# Reading a nanobody's interface with a response regulator domain

The target was a response regulatory domain-containing protein from an unclassified Candidatus Omnitrophota bacterium. Its modeled binding site consisted largely of loops, with exposed hydrophobic side chains lying beside charged ones.

The target sequence: MNKILVIDDDQDLAEIIKAVLEYVGYSVLVSHEAKDGIIKAKEQKPDLILLDIVLPGMDGPEATKILKSENITKDIPVIFLTGLVSNEDTGSGLGSINIDGVEYQNIAKPFENEKLLEIIRSVLG

The starting nanobody: QVKLEESGGGSVQTGGSLRLTCAASGRSFSIKEAGWFRQAPGKEREFVSGITRGGYSFGYADSVKGRFTISRDNAKNTVDLQMNSLKPEDTAIYYCAAVVYDDDDPSGTSEQYWGQGTQVTVSS

Predicted starting complex, target first:
């Protein structure tokens, strides 16, 4: 059973994501700030991190650099969540973000459940 | 309360360059995320590129990768799109969008604002 850590300061959205992912069989952890999320990543070793691109006190790219700097978390894949939208029907039109030469996928908020699950499966296999 | 104004649009020949600027104005606001979108005639509005509060660019559309660069200047509250090696396919109305915090409302509610759009026309 794959374990997913969701890091997003929007508590209502994080609980929606958790409910969607738990319904299809994932184990889900939630954090509302980057420091707590990094601690949980180290302690719980999730298979995937969904990470808001902007968080209080630390942007998602900064948190990612910290995660990639440590052996116990560096190999955990990260998918970013972003707040910009252009199409009501899709959360996936945003392309990738490059951090230190590494490309990461994005999901726009709000998202369709099917698209969220599709992207997660593409990363976890 | 936040107003976004695009500038820098116009007509250029294939291979030319343009720099679009989005200027944000208002009282006591901070830009959380910002980006550029475009809408070609008869097409839906599509995302071009975005940028975080900390200056990380994200989400370049495949058709513009390597040719367009997004940047921001926090002191001026501007978000720029440098467009190089322009093609006729880049002809569109370009829109700035920003998700902002209201500094006077610490509840953390954010809202996406749009500019009026600026026309970019690339002739063959």
């Amino acid at each position: 059973m794959n374990k997913i850590l969701v890091i997003d300061d929007d508590q209502d959205l994080a609980e929606i994501i958790k409910a969607v992912l738990e319904y299809v069989g994932y184990s889900v952890l939630v954090s509302h700030e980057a420091k707590d999320g990094i601690i949980k990543a180290k302690e719980q070793k999730p298979d995937l991190i969904l990470l808001d691109i902007v968080l209080p006190g630390m942007d998602g790219p900064e948190a990612t650099k910290i995660l990639k700097s440590e052996n116990i978390t560096k190999d955990i894949p990260v998918i970013f969540l972003t707040g910009l939208v252009s199409n009501e029907d899709t959360g996936s039109g945003l392309g990738s973000i490059n951090i230190d030469g590494v490309e990461y996928q994005n999901i726009a908020k709000p998202f369709e459940n099917e698209k969220l699950l599709e992207i997660i499966r593409s990363v976890l296999g | 309360q936040v107003k976004l104004e695009e500038s820098g649009g116009g007509s250029v020949q294939t291979g030319g360059s343009l720099r679009l600027t989005c200027a944000a104005s208002g009282r006591s606001f901070s830009i959380k995320e910002a980006g550029w979108f475009r809408q070609a005639p008869g097409k839906e509005r599509e995302f071009v590129s975005g940028i975080t509060r900390g200056g990380y660019s994200f989400g370049y559309a495949d058709s513009v990768k390597g040719r367009f660069t997004i940047s921001r200047d926090n002191a001026k509250n501007t978000v720029d799109l440098q467009m190089n090696s322009l093609k006729p396919e880049d002809t569109a109305i370009y829109y700035c969008a920003a998700v902002v915090y209201d500094d006077d409302d610490p509840s953390g509610t954010s809202e996406q604002y749009w500019g009026q759009g600026t026309q970019v026309t690339v002739s063959s």

Every structure and binding effect here came from modeling, and none was tested experimentally. Residues are numbered sequentially along each chain, without an antibody numbering scheme.

At the start, the binder's CDR1 lay against target V54 and G83, and its CDR2 stretched from target D59 and K65 to L94 and I97. CDR3 and the framework met target L84, V85 and S86. Each mutant changed only the binder and was compared with the template, meaning the best design up to that point.

## The loops around target V54 and L84

The first mutant combined E33D, R53L and V99A. In CDR1, E33 had rested on target V54, G83 and L84, hydrogen bonding to the G83 backbone. In CDR2, R53 had bonded to the target's L55 backbone and formed a salt bridge with its D59, while V99 in CDR3 had leaned on target L84. Computed binding went down sharply, and no reliable complex emerged. Shortening two side chains and removing a charge may have weakened several supports together.

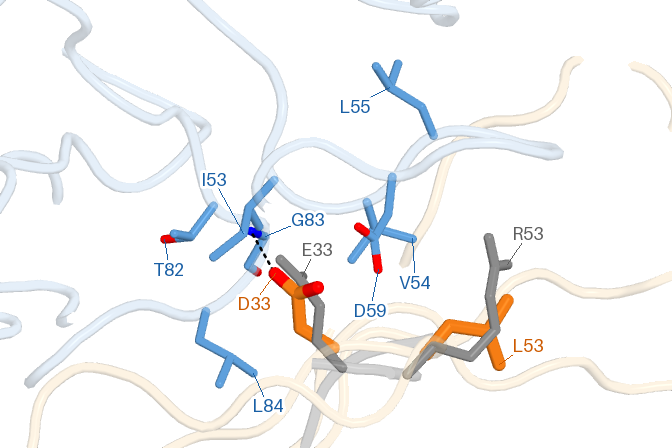
E33D and R53L near target V54, D59, G83 and L84, with old side chains in gray, new ones in orange and target residues in blue. These views use one predicted model apiece and draw its polar contacts as dashes; the text follows the consensus of the predictions, so the two can differ.

Next came E33P, G54Y and Q112I. Besides E33, this involved CDR2's G54, whose backbone had bonded to target D59, and CDR3's Q112, which had touched target L84 and bonded to the V85 backbone. The mutant was a much poorer predicted binder, with no dependable placement. Neither proline nor isoleucine offers side-chain hydrogen bonds, and tyrosine may have crowded the glycine's spot.

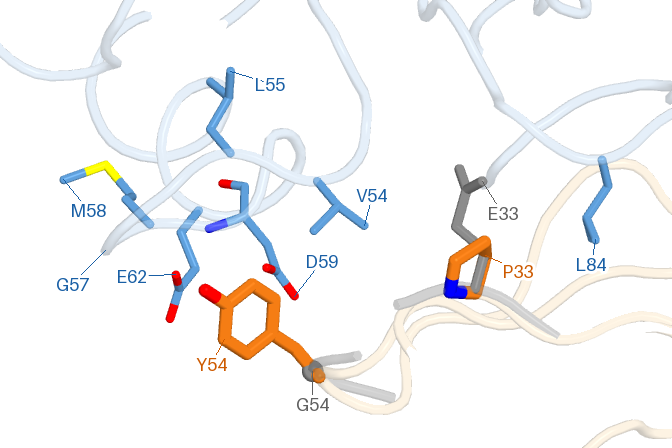
E33P and G54Y, laid onto the template's pose, near target V54, D59 and L84.

Another mutant paired G59S with Q112Y. The backbone of G59 in CDR2 had bonded to that of target L94, and Q112 had met target L84 and V85. The pair was predicted to impair binding severely, leaving the docking uncertain. Tyrosine might have been unable to reproduce glutamine's bond, though serine could also have contributed.

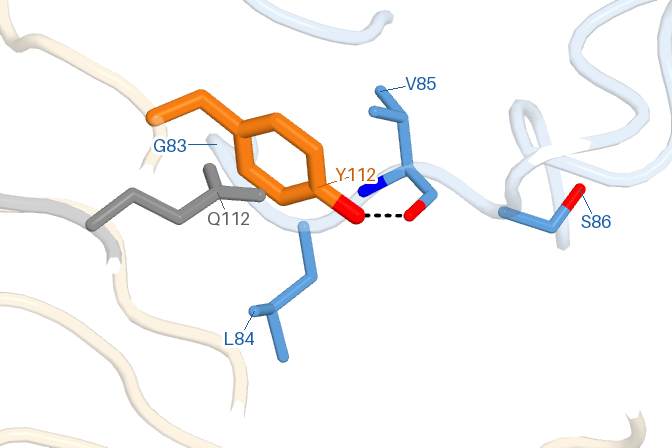
Q112Y beside target G83, L84, V85 and S86.

## The edges of the site

Y56W was tried together with Y101K. In CDR2, Y56 had lain on target P61 and hydrogen bonded to K65, whereas Y101 in CDR3 had only grazed target V54. This mutant outperformed the template in silico and replaced it. W56 lay against target P61 and K65, and K101 formed a salt bridge with target D9. Binder E33 also gained a bond to target T82, and binder R53 settled on target V54. A broader ring over the helix and a positive charge near an aspartate were both plausible benefits, but they could not be separated.

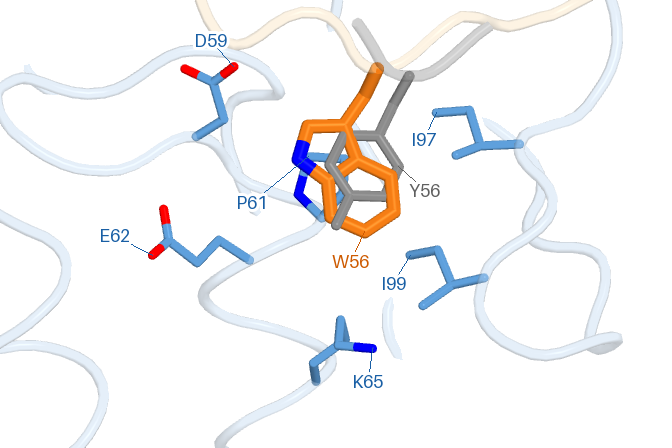
Y56W near target P61, E62 and K65.

The following mutant carried K32Y and A34S in CDR1, with A97V in CDR3. K32 had touched target V54 and formed salt bridges with D9 and D52, despite the target's positive K109 nearby. Both alanines had brushed target L84. Computed binding went down. Y32 lay on target V54 and L55, V97 pressed on L84 and S34 remained marginal, while binder F37, T52 and R53 lost packing elsewhere. The new hydrophobic contacts perhaps failed to repay these losses and the missing salt bridges.

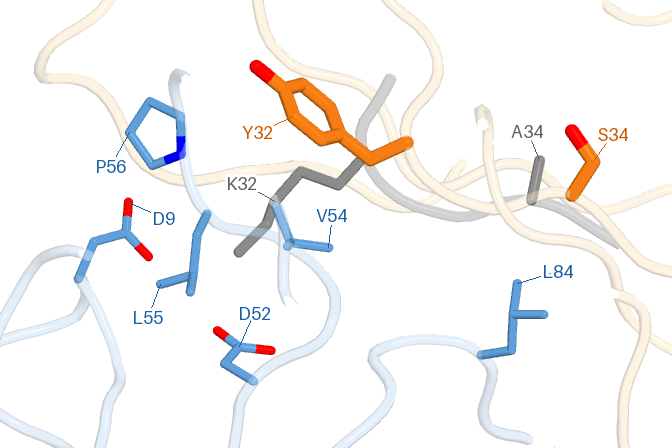
K32Y and A34S near target D9, D52, V54 and L84.

G108T altered a CDR3 glycine that had no persistent contact with the target. It was predicted to be helpful and was carried into the template. Threonine made no lasting contact either, and binder E33 lost its bond to target T82, so the contacts did not explain the gain. Reduced loop flexibility was one possibility.

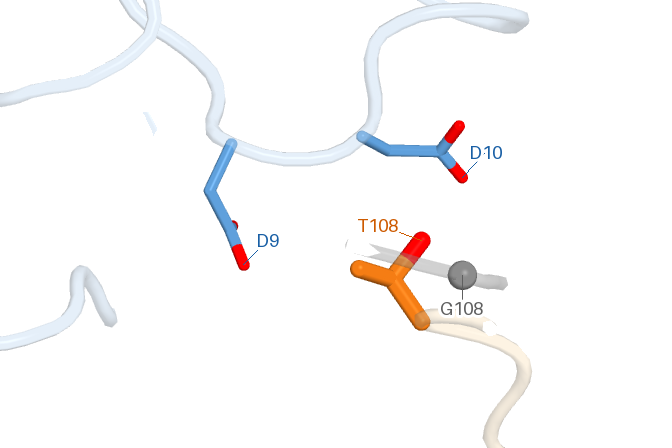
G108T, shown with target D9 and D10.

## The hydrophobic patch at target I53, L84 and I99

G35F and F58W were made together. G35 in CDR1 had scarcely reached target L84, while F58 in CDR2 had nestled among target I53, L84 and I99. The mutant underperformed badly in silico and could not be placed with confidence. Both changes added bulk, probably more than this region could hold.

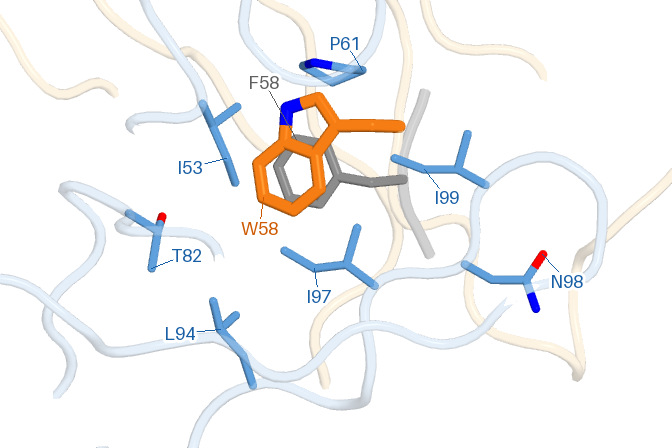
F58W near target I53, L94, I97 and I99.

The same positions were revisited with G35V and F58T, alongside G55N at a CDR2 glycine that had skimmed target D59. Predicted binding fell steeply, again without a settled complex. Threonine would cover less of the hydrophobic patch than phenylalanine, and either glycine might have been needed for space or backbone shape.

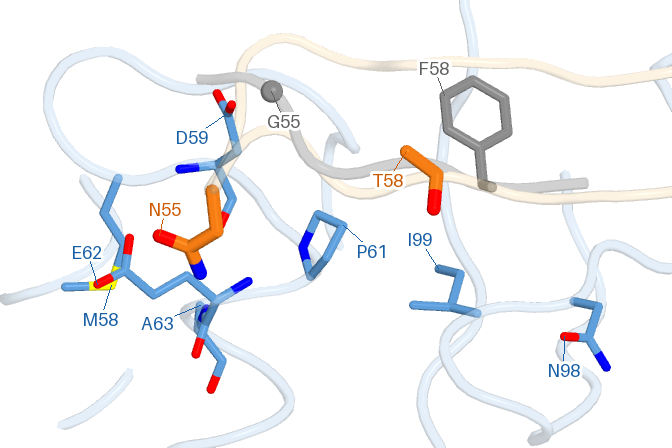
F58T and G55N, laid onto the template's pose, near target D59, P61 and I99.

## CDR2 along target V54 to K65

The next mutant held S28T, R53W and W56N. S28 in CDR1 had made no regular target contact, R53 had rested on target V54, and W56 had covered target P61, E62 and K65. It was a poorer predicted binder. Neither T28 nor W53 engaged the target consistently, and N56 touched target P61 and bonded to D59. Binder G54 lost its own bond to that aspartate, and binder T52 left target V54. Reduced cover over the helix may have cost more than the new bond returned.

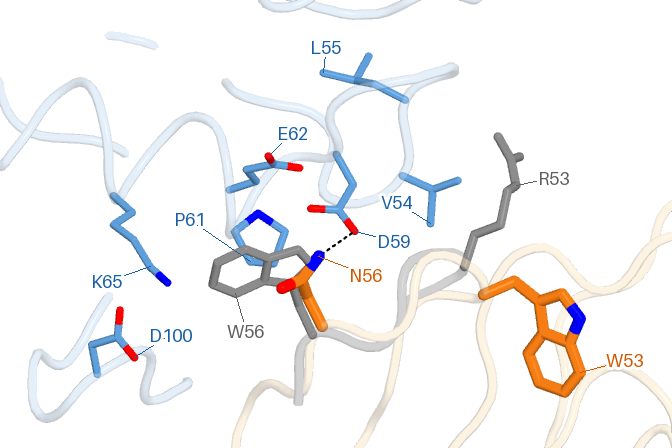
W56N and R53W near target V54, D59, P61 and K65.

K32I and R53K replaced two residues that had both leaned on target V54. Together they were predicted to be harmful. I32 kept that contact, but K53 only brushed target D59. Although binder E33 regained its bond to target T82, the lost packing at position 53 or the lost charge at position 32 may have mattered more.

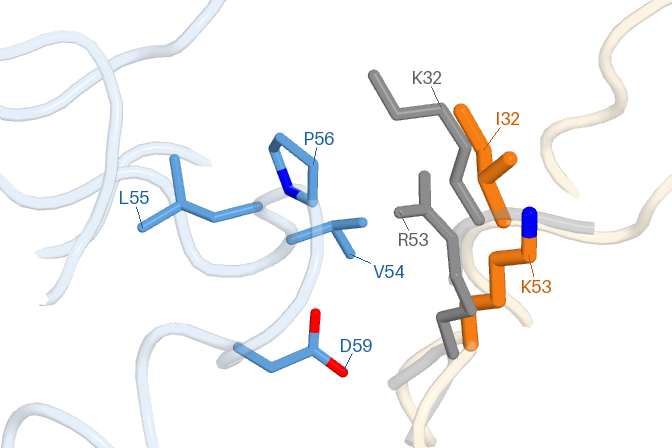
R53K and K32I near target V54, L55 and D59.

Then came R53P, G59A and T108S. R53 had touched target V54, the G59 backbone had by now paired with that of target N98, and T108 had stayed clear of the target. Computed binding went up, and all three changes entered the template. P53 and A59 preserved their predecessors' contacts, while S108 remained unengaged. Binder E33 now reached target I53, though it also lay near the like-charged D52. Proline and alanine both restrict the backbone and may have steadied CDR2.

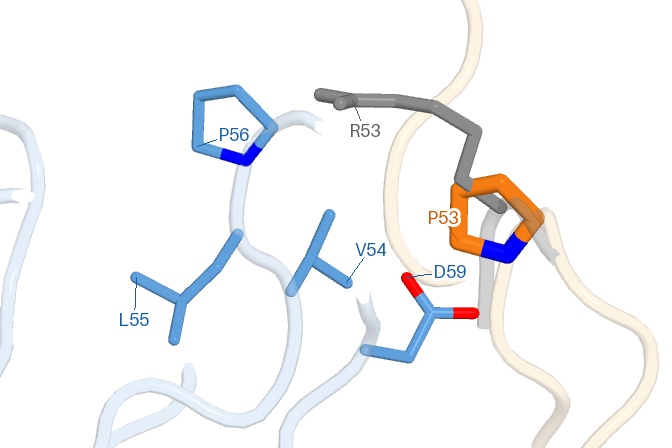
R53P near target V54, L55, P56 and D59.

## Binder positions 33 and 53

E33M was tested alone. The glutamate had lain against target I53, V54 and L84, close to the negative D52, and had bonded to T82 and the G83 backbone. The change was predicted to impair binding greatly, and no trustworthy pose remained. Methionine has similar reach and would remove the charge repulsion, so the result suggested that glutamate's hydrogen bonds outweighed that penalty.

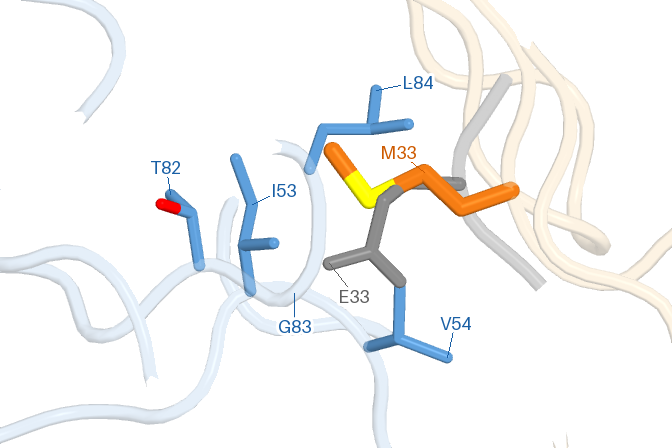
E33M near target I53, V54, T82, G83 and L84.

P53R put arginine back in place of the proline resting on target V54. This mutant underperformed in silico. Arginine still touched V54, but binder E33 drew away from target I53 and D52. This isolated a contribution from proline, perhaps through a loop shape that helped seat its neighbors.

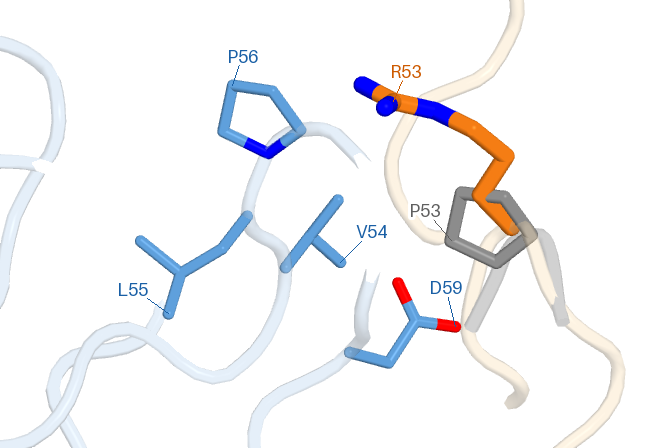
P53R near target V54, L55 and D59.

P53V put a small branched side chain at the same contact with target V54. Computed binding dropped markedly. Valine made only glancing contact with target V54 and D59. Being small and hydrophobic was apparently insufficient, and branching beside the backbone may have suited this turn poorly.

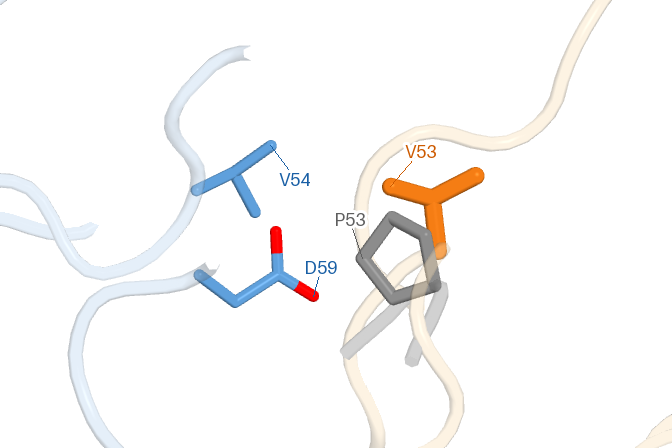
P53V beside target V54 and D59.

E33P returned, this time with A97L. E33 had bonded to target T82 and G83, and A97 had lightly touched target L84. The pair was predicted to be very harmful, with no convincing docking. Proline's inability to make those bonds was a likely cause, although leucine might have added crowding.

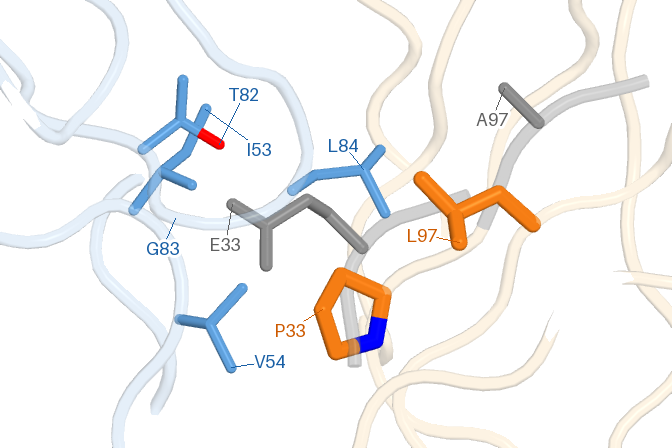
E33P and A97L near target V54, T82, G83 and L84.

E33Y was combined with Q112S, replacing the side chains that had bonded to target T82, G83 and V85. This was a far poorer predicted binder, and its position was unresolved. Tyrosine was probably too bulky to stand in for glutamate, and serine perhaps too short to reach the target's V85 backbone.

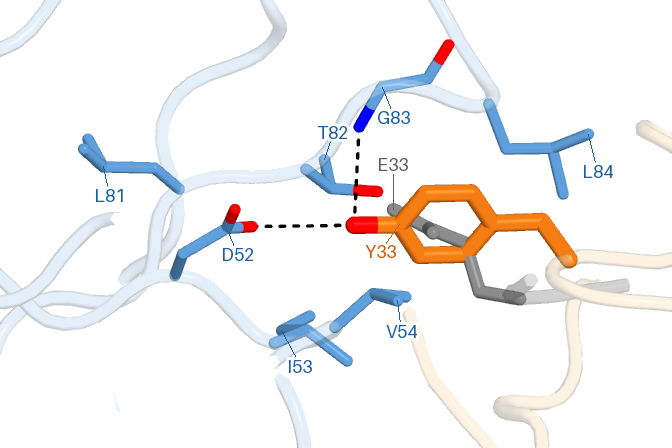
E33Y near target D52, V54, T82 and G83.

## The contacts at target D59 and L84

A further mutant joined T52I and S57G in CDR2 with A98G in CDR3. T52 had touched target V54, D59 and P61, hydrogen bonding to D59. S57 had grazed target N98 and I99, and A98 had grazed target L84. Computed binding went down substantially. I52 lay against target I53, P61 and I99 without the bond, and the glycines kept only faint contacts. Binder P53 shifted from target V54 to I53 and D59. Losing threonine's hydroxyl may have displaced the loop, and the glycines may have loosened the structure.

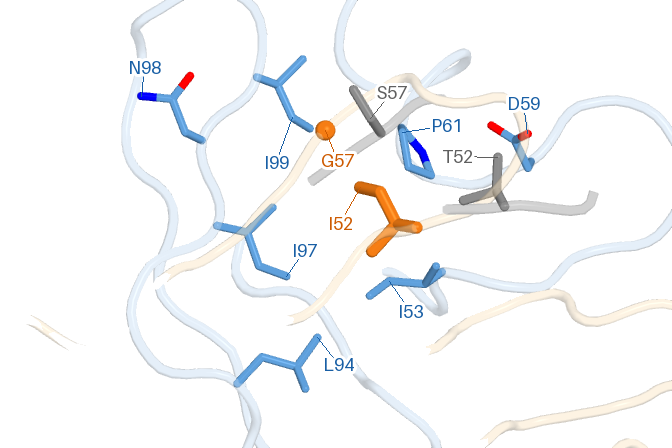
T52I and S57G near target I53, D59, P61 and I99.

T52I was also tried with A98V and V99Q. T52 had bonded to target D59, A98 had brushed target L84, and V99 had sat on target G83 and L84. The mutant underperformed heavily in silico and gave no reliable complex. The missing hydroxyl was again a suspect, as was a polar glutamine against the target's leucine.

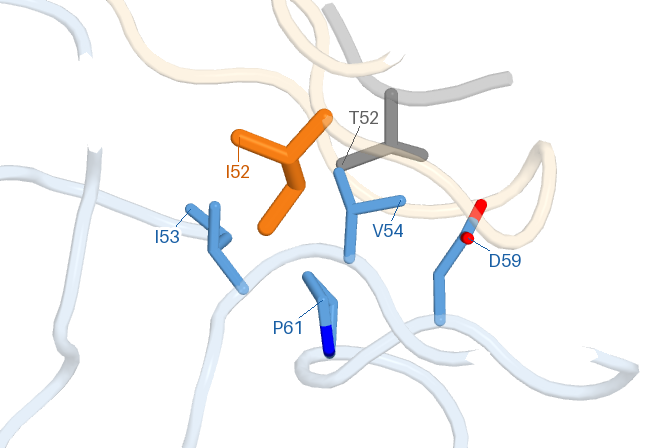
T52I, laid onto the template's pose, near target I53, V54, D59 and P61.

## The whole interface

The best design was the template produced by R53P, G59A and T108S. It differed from the start by R53P, Y56W, G59A, Y101K and G108S, and it was a far better predicted binder with a confidently modeled interface.

Its sequence: QVKLEESGGGSVQTGGSLRLTCAASGRSFSIKEAGWFRQAPGKEREFVSGITPGGWSFAYADSVKGRFTISRDNAKNTVDLQMNSLKPEDTAIYYCAAVVKDDDDPSSTSEQYWGQGTQVTVSS

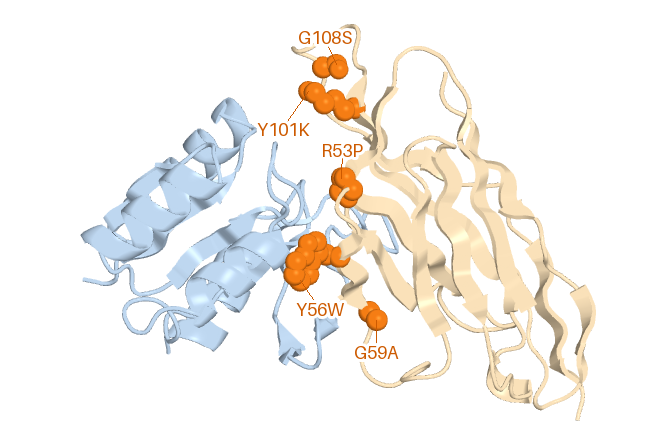
The final complex, with the target in pale blue, the binder in pale orange and side chains that differ from the start as orange spheres.

The predictions favored a hydrophobic surface around target L84 and the neighboring L94, I97 and I99, supplied by binder F37, F47, F58 and V99. They also favored specific polar partners: binder E33 for target T82 and G83, T52 and the G54 backbone for target D59, and Q112 for the target's V85 backbone. In CDR2, they preferred P53 against target V54, and accommodated a broad W56 over target P61, E62 and K65 and a small A59 backbone-paired with target N98. Lysines at binder positions 32 and 101 suited a site with nearby aspartates, although their salt bridges did not persist in the final model.

The clearest changes to avoid, each tested alone, were methionine at binder position 33 and valine or arginine in place of P53. The predictions also argued against enlarging binder G35 or G54, resizing F58 and replacing T52 or Q112, though that evidence came only from combined changes.